Designing a minibinder for a bacteriophage protein from Yersiniaceae

Target sequence, which may be one domain of the protein: MRELKPNEQINRLSGAVKDMDCLSRQALSEIVAITDLLLHWMESPECYHHIDKVADALTLISYRAQETIDNVGREAESVGCEYVDHDRERRHAAAHQYKTGRGEHA

Starting binder, 80 residues: MRKETAIELAIEMLRELLEDYADDDDIAEMIEEAIEEIEEYYDSDDDSYVRGVISLIAMVLNIIRSGGSVEDFRRWLRRR

The predicted pose of the binder on its target:
């Protein structure tokens, strides 16, 4: 891949920022709406006879949120700007090292 | 979550909402049209059915909040 000119790189970055803004606002607006509906439903005592349906609704919200996290991450990756939670990665590495050490003694 | 479970839940949420708006013919018609759109996912091979059902419910609610109408919903469907 040849190097991009500075204004071409700015255009790519601007496009990615716009796409991530759109993806995020759309998904968050949808989640707010569904959550408000679920809270309204829970104002009725009848909802509590169907608590498994509330759990299913929360699962649906979780799926939509995760889909958006993935889509936003792909946009950031497309321009070399993927967010990495370094503290989380350090915690994972430490936990893995502990488990590997325990496994060697078993 | 199975596709059928997500579809049934979405329809039930909209059916509960329909009871609240049964006296508003315009909003009730919009909710029934959204249910019909959701029901089409039963026979669809579309893997994005979660996004599909959530966006339909969310748009209904957003139109209600903004004082919109079933025509706003139909316009949105055509652009979808």
């Amino acid at each position: 891949m040849r190097e991009l000119k500075p204004n071409e790189q700015i255009n790519r970055l601007s496009g990615a920022v716009k796409d991530m803004d759109c993806l995020s606002r759309q998904a968050l607006s949808e989640i707010v709406a569904i959550t408000d509906l679920l809270l309204h439903w829970m104002e009725s005592p009848e909802c509590y006879h169907h608590i498994d349906k509330v759990a299913d609704a929360l699962t649906l919200i979780s799926y939509r949120a995760q889909e958006t996290i993935d889509n936003v991450g792909r946009e950031a990756e497309s321009v070399g700007c993927e967010y990495v939670d370094h503290d989380r990665e350090r915690r994972h590495a430490a936990a893995h090292q502990y488990k590997t050490g325990r496994g060697e003694h078993a | 979550m199975r596709k059928e479970t997500a579809i049934e839940l979405a329809i039930e949420m909209l059916r509960e909402l329909l009871e609240d708006y049964a006296d508003d013919d315009d909003i009730a018609e919009m909710i029934e049209e959204a249910i019909e759109e959701i029901e089409e996912y039963y026979d669809s091979d579309d893997d994005s059915y979660v996004r599909g059902v959530i966006s339909l419910i969310a748009m209904v609610l957003n139109i209600i909040r903004s004082g919109g109408s079933v025509e706003d919903f139909r316009r949105w469907l055509r652009r979808r």

The site is a helical surface where the target's nonpolar I34, L37, L38, A57 and L60 and aromatic W41 and Y63 lie among charged residues such as E30, K53, D56, R64 and E67. The binder meets it with M1 and helices 1 and 3. Every structure and outcome here is computed, and none rests on a binding measurement. Each round makes changes in the binder and is compared with the running best, initially the starting design.

What do E33D and S48D do? The pair is predicted to be damaging. Neither binder residue, in helix 2 and a loop respectively, has a steady target contact beforehand, so the contacts do not explain why the variant cannot be placed reliably.

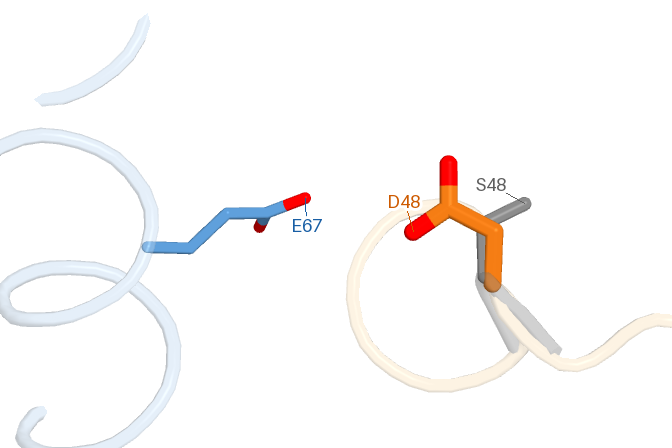
S48D near target E67, with the old side chain gray, the new one orange and target residues blue. Only one of the repeated predictions is pictured each time, with dashes for its possible hydrogen bonds; the discussion ignores those that don't recur across predictions.

How do E16G and I54S fare? They come out ahead in the prediction and become the running best. In helix 1, position 16 gives up target W41; in helix 3, serine keeps target E30 but leaves L60 and R64. Binder M13 gains target I34 and L38, and binder L17 reaches L37. Smaller side chains may let helix 1 settle closer, though neither change can be credited alone.

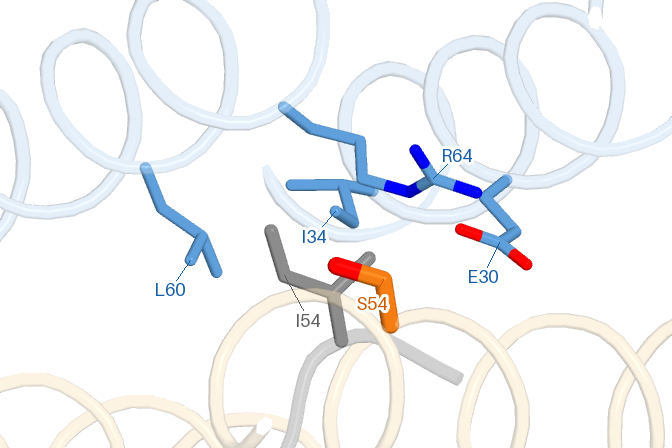
I54S with target E30, I34, L60 and R64.

What follows from A6P and L14I? This helix 1 pair falls far behind in the prediction, with no dependable placement. Beforehand, A6 only grazes target L60 and L14 has no steady contact. Proline may distort the helix, but its effect is not isolated.

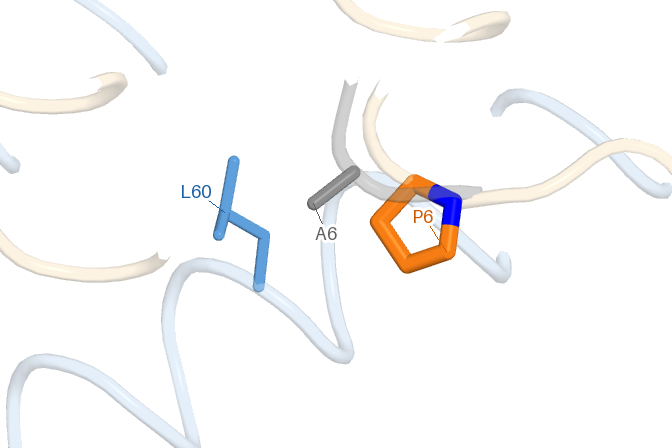
A6P with target L60.

What about R51T with L61S, both in helix 3? The variant is predicted to bind much more weakly. T51 trades contact with target R64 for a hydrogen bond to E67, and binder S54 gains one to target E30. However, S61 loses target L37 and only brushes A33, while binder M13 loses target I34. The new polar bonds apparently cannot replace the nonpolar contact.

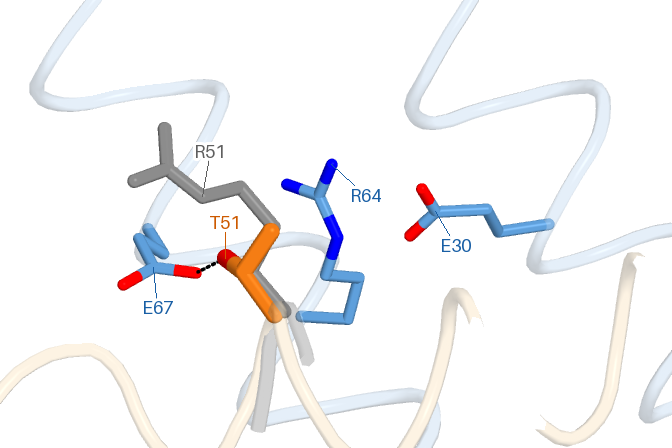
R51T with target E30, R64 and E67.

How does M1L compare? It is predicted to bind more weakly. Methionine lies across target D56, T59, L60 and Y63, with a backbone hydrogen bond to Y63; leucine keeps only T59 and L60. Binder M13 also loses target I34 and L38, although R51 gains a salt bridge to target E67. The longer, unbranched chain seems to fit this patch better.

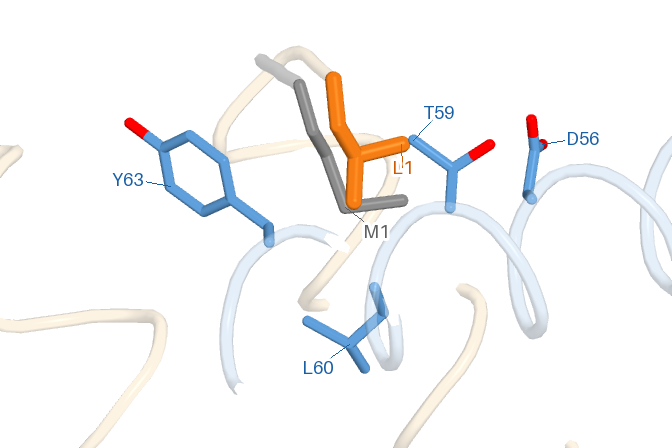
M1L with target D56, T59, L60 and Y63.

What happens with M13Y? It is predicted to be severely damaging. Methionine in helix 1 nestles against target I34, L37 and L38, whereas the tyrosine variant finds no reliable position. A rigid ring is probably too bulky here.

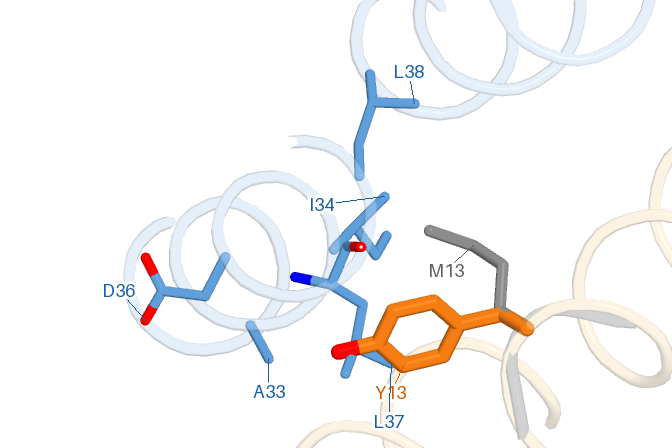
M13Y laid onto the earlier design's pose, with target A33, I34, D36, L37 and L38.

Where do V50H and S54L leave the design? They put it far behind in the prediction, with its placement uncertain. In helix 3, V50 had rested on target L60, Y63 and R64, and S54 on E30. Both replacements are larger and may crowd the interface, but their effects cannot be separated.

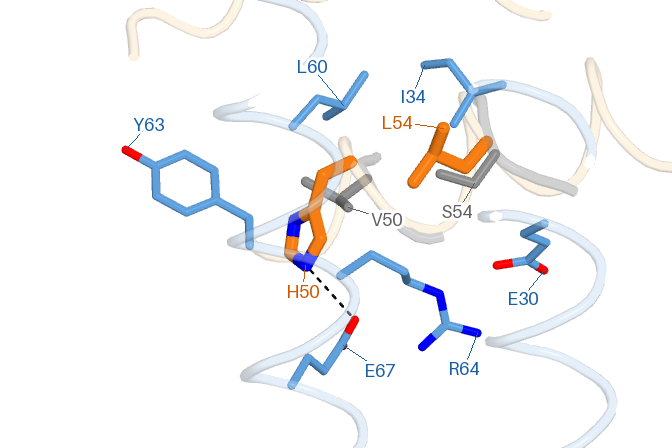
V50H and S54L with target E30, I34, L60, Y63, R64 and E67.

What is the effect of E12Q and L17Q in helix 1? Predicted binding is much weaker. Position 12 shifts from target W41 to K53, Q17 still meets target L37, and binder M13 loses target L38. A polar amide beside L37 is one plausible cost, and the lost charge at 12 another.

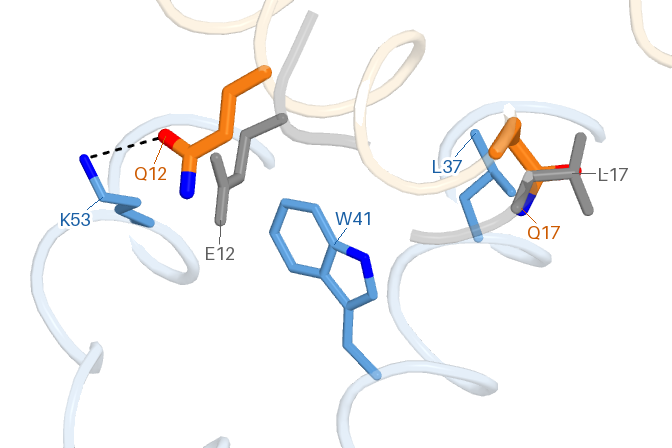
E12Q and L17Q with target L37, W41 and K53.

How does A58I turn out? The change is predicted to be highly damaging. Alanine in helix 3 sits against target E30, and with isoleucine no trustworthy complex emerges, suggesting too little room for a branched side chain.

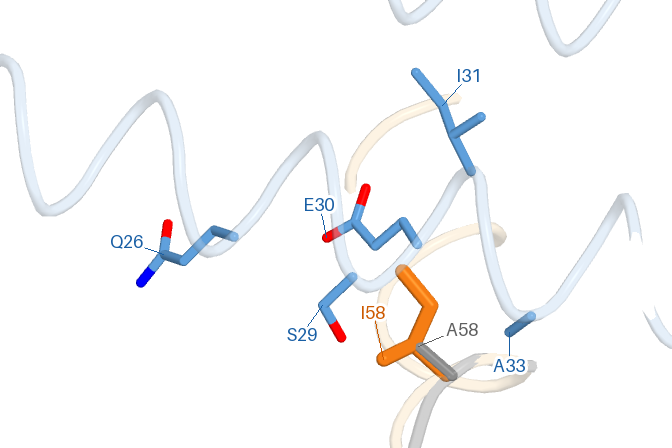
A58I laid onto the earlier design's pose, with target Q26, S29, E30, I31 and A33.

What comes of A6D with L61F? The pair comes out far behind in the prediction and cannot be positioned with confidence. A6 had lightly touched target L60, and L61 had covered target A33 and L37. Either a charge near L60 or a bulky ring at 61 could be responsible.

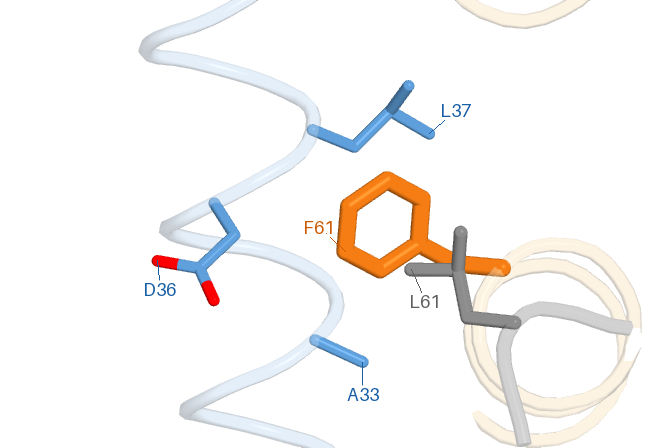
L61F with target A33, D36 and L37.

And M59S with L61M? These helix 3 changes are predicted to be advantageous and join the running best. Position 59 has no steady target contact either way. M61 keeps target A33 and L37 and adds D36, though binder M13 loses target I34. Methionine's flexible reach may help, but M59S could also contribute.

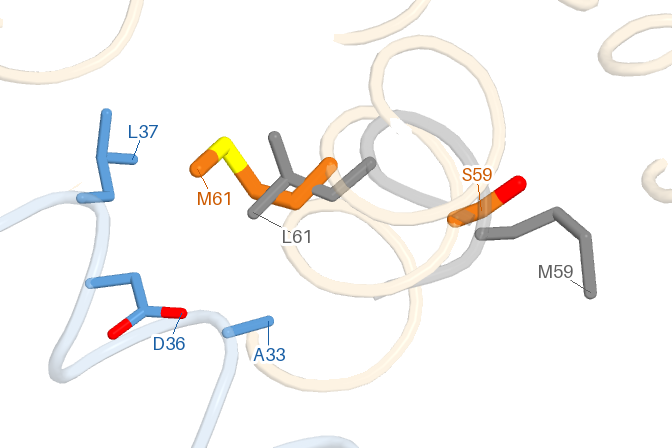
L61M and M59S with target A33, D36 and L37.

What do E12H and R51D bring? They are predicted to be very damaging, leaving the binding arrangement unresolved. In the running best, E12 touches target W41 and forms a salt bridge with K53, while R51 lies against target R64. Histidine gives up the negative charge, and aspartate may be repelled by target E30 and E67; either could matter.

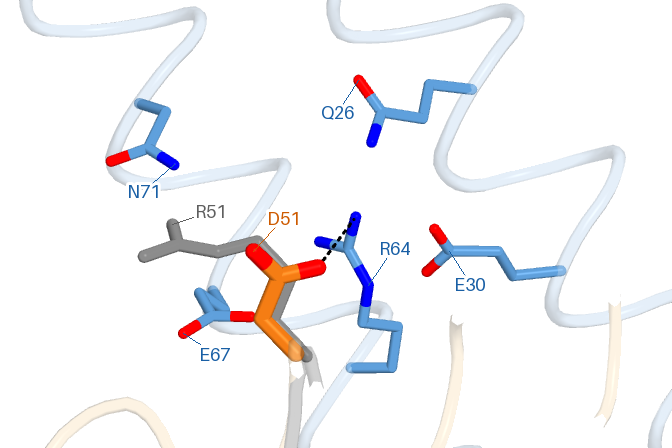
R51D with target Q26, E30, R64, E67 and N71.

How do T5Q and D20S perform in helix 1? The variant is predicted to bind more tightly and becomes the running best. Q5 touches target D56 more lightly than threonine did, and S20 preserves the hydrogen bond to target H40. Binder L17 gains target H40 and binder I57 gains target L37, while R51 leaves target R64. The benefit may come from this resettling, and neither change is isolated.

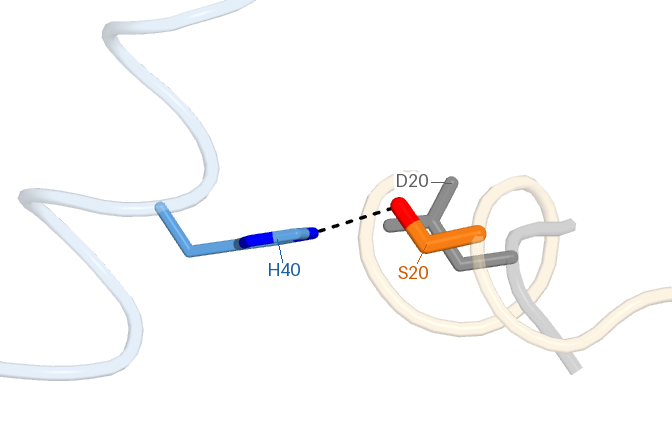
D20S with target H40.

What does L9Q do? Binding is predicted to be much weaker. Leucine in helix 1 contacts target K53, D56, A57 and L60, but glutamine retains only D56. Binder M1 also loses target D56, T59 and L60, so a polar group here seems to unsettle the neighbouring contacts.

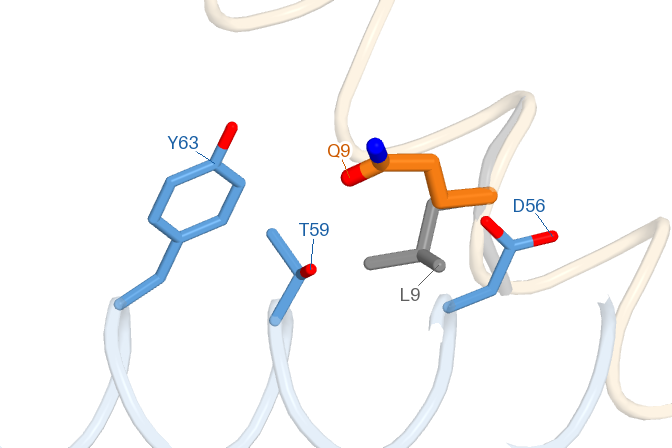
L9Q, the old binder laid onto the new pose, with target D56, T59 and Y63.

What about L9A at the same position? It comes out ahead in the prediction and is carried forward. Alanine gives up target L60 but keeps K53, D56 and A57, while binder Q5 settles against target D56 and binder M13 gains target A57. A small nonpolar side chain probably lets the helix approach more closely.

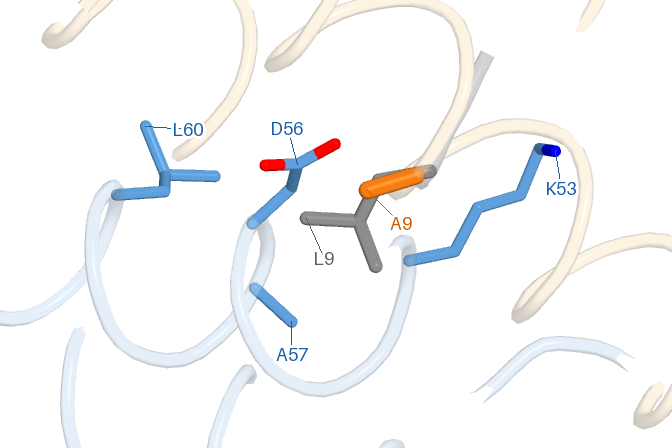
L9A with target K53, D56, A57 and L60.

How does A9D then fare? It is predicted to be strongly damaging. Aspartate loses target K53 and A57 and brings its negative charge close to target D56, a likely repulsion. Binder M1 loses target L60 and its hydrogen bond to Y63, and Q5 leaves D56. A salt bridge gained between binder R65 and target D36 does not compensate.

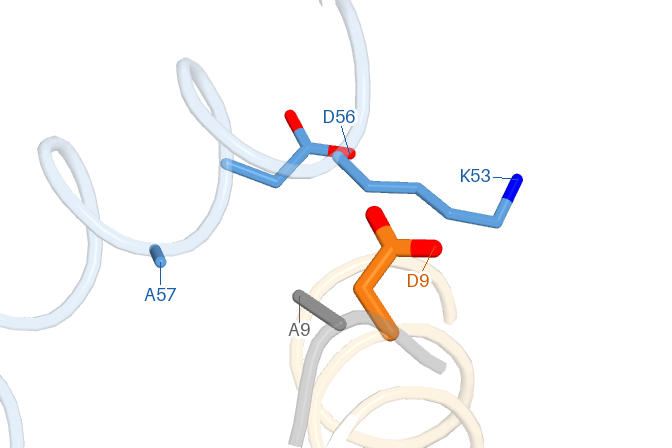
A9D with target K53, D56 and A57.

What results from L17I and V50Q? The pair lands far behind in the prediction. I17 keeps target L37 and H40 and adds W41, but Q50 loses target L60 and R64 and merely skims Y63. Binder M1 loses its hold on target Y63, and Q5 on D56. The polar residue at 50 is the likelier cause, though it is not tested alone.

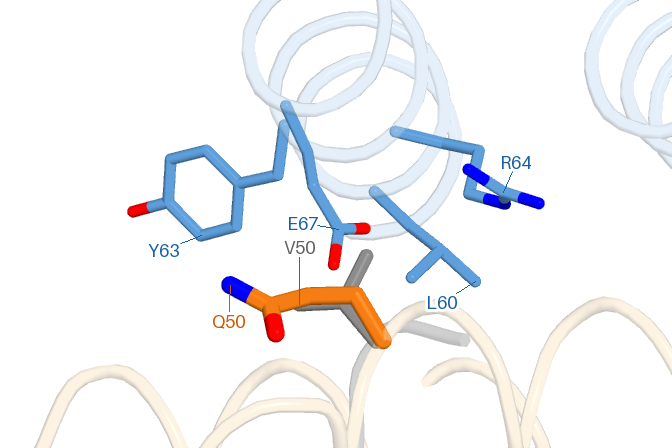
V50Q with target L60, Y63, R64 and E67.

The best design overall carries T5Q, L9A, E16G, D20S, I54S, M59S and L61M. It comes out far ahead of the start in the prediction, with a confidently modelled interface.

Final sequence: MRKEQAIEAAIEMLRGLLESYADDDDIAEMIEEAIEEIEEYYDSDDDSYVRGVSSLIASVMNIIRSGGSVEDFRRWLRRR

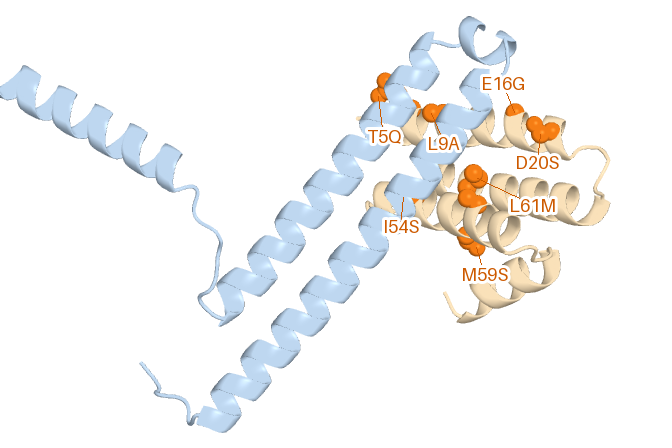
The whole final complex, target pale blue and binder pale orange, with side chains that differ from the start as orange spheres.

For this target, the predictions favor nonpolar side chains sized to fit. Flexible methionines suit binder position 1, across target D56, T59, L60 and Y63, and position 13, against target L37, L38, W41 and A57. Alanine suits positions 9 and 58. With less certainty, since the evidence comes from paired changes, they favor valine at 50 against target L60 and Y63, leucine at 17 and methionine at 61 around target L37, and serine at 54. Binder L14 and I57 also touch target L37. Among the polar contacts, the best design has binder E12 by target K53, S20 hydrogen-bonded to target H40 and R51 in a salt bridge with target E67.

The predictions argue against a bulky ring at 13, a large branched residue at 58, leucine at 1, and glutamine or aspartate at 9. More tentatively, they discourage polar residues at 17, 50 and 61, proline at 6 and an acid at 51. Added hydrogen bonds or salt bridges do not rescue the variants that lose nonpolar contact.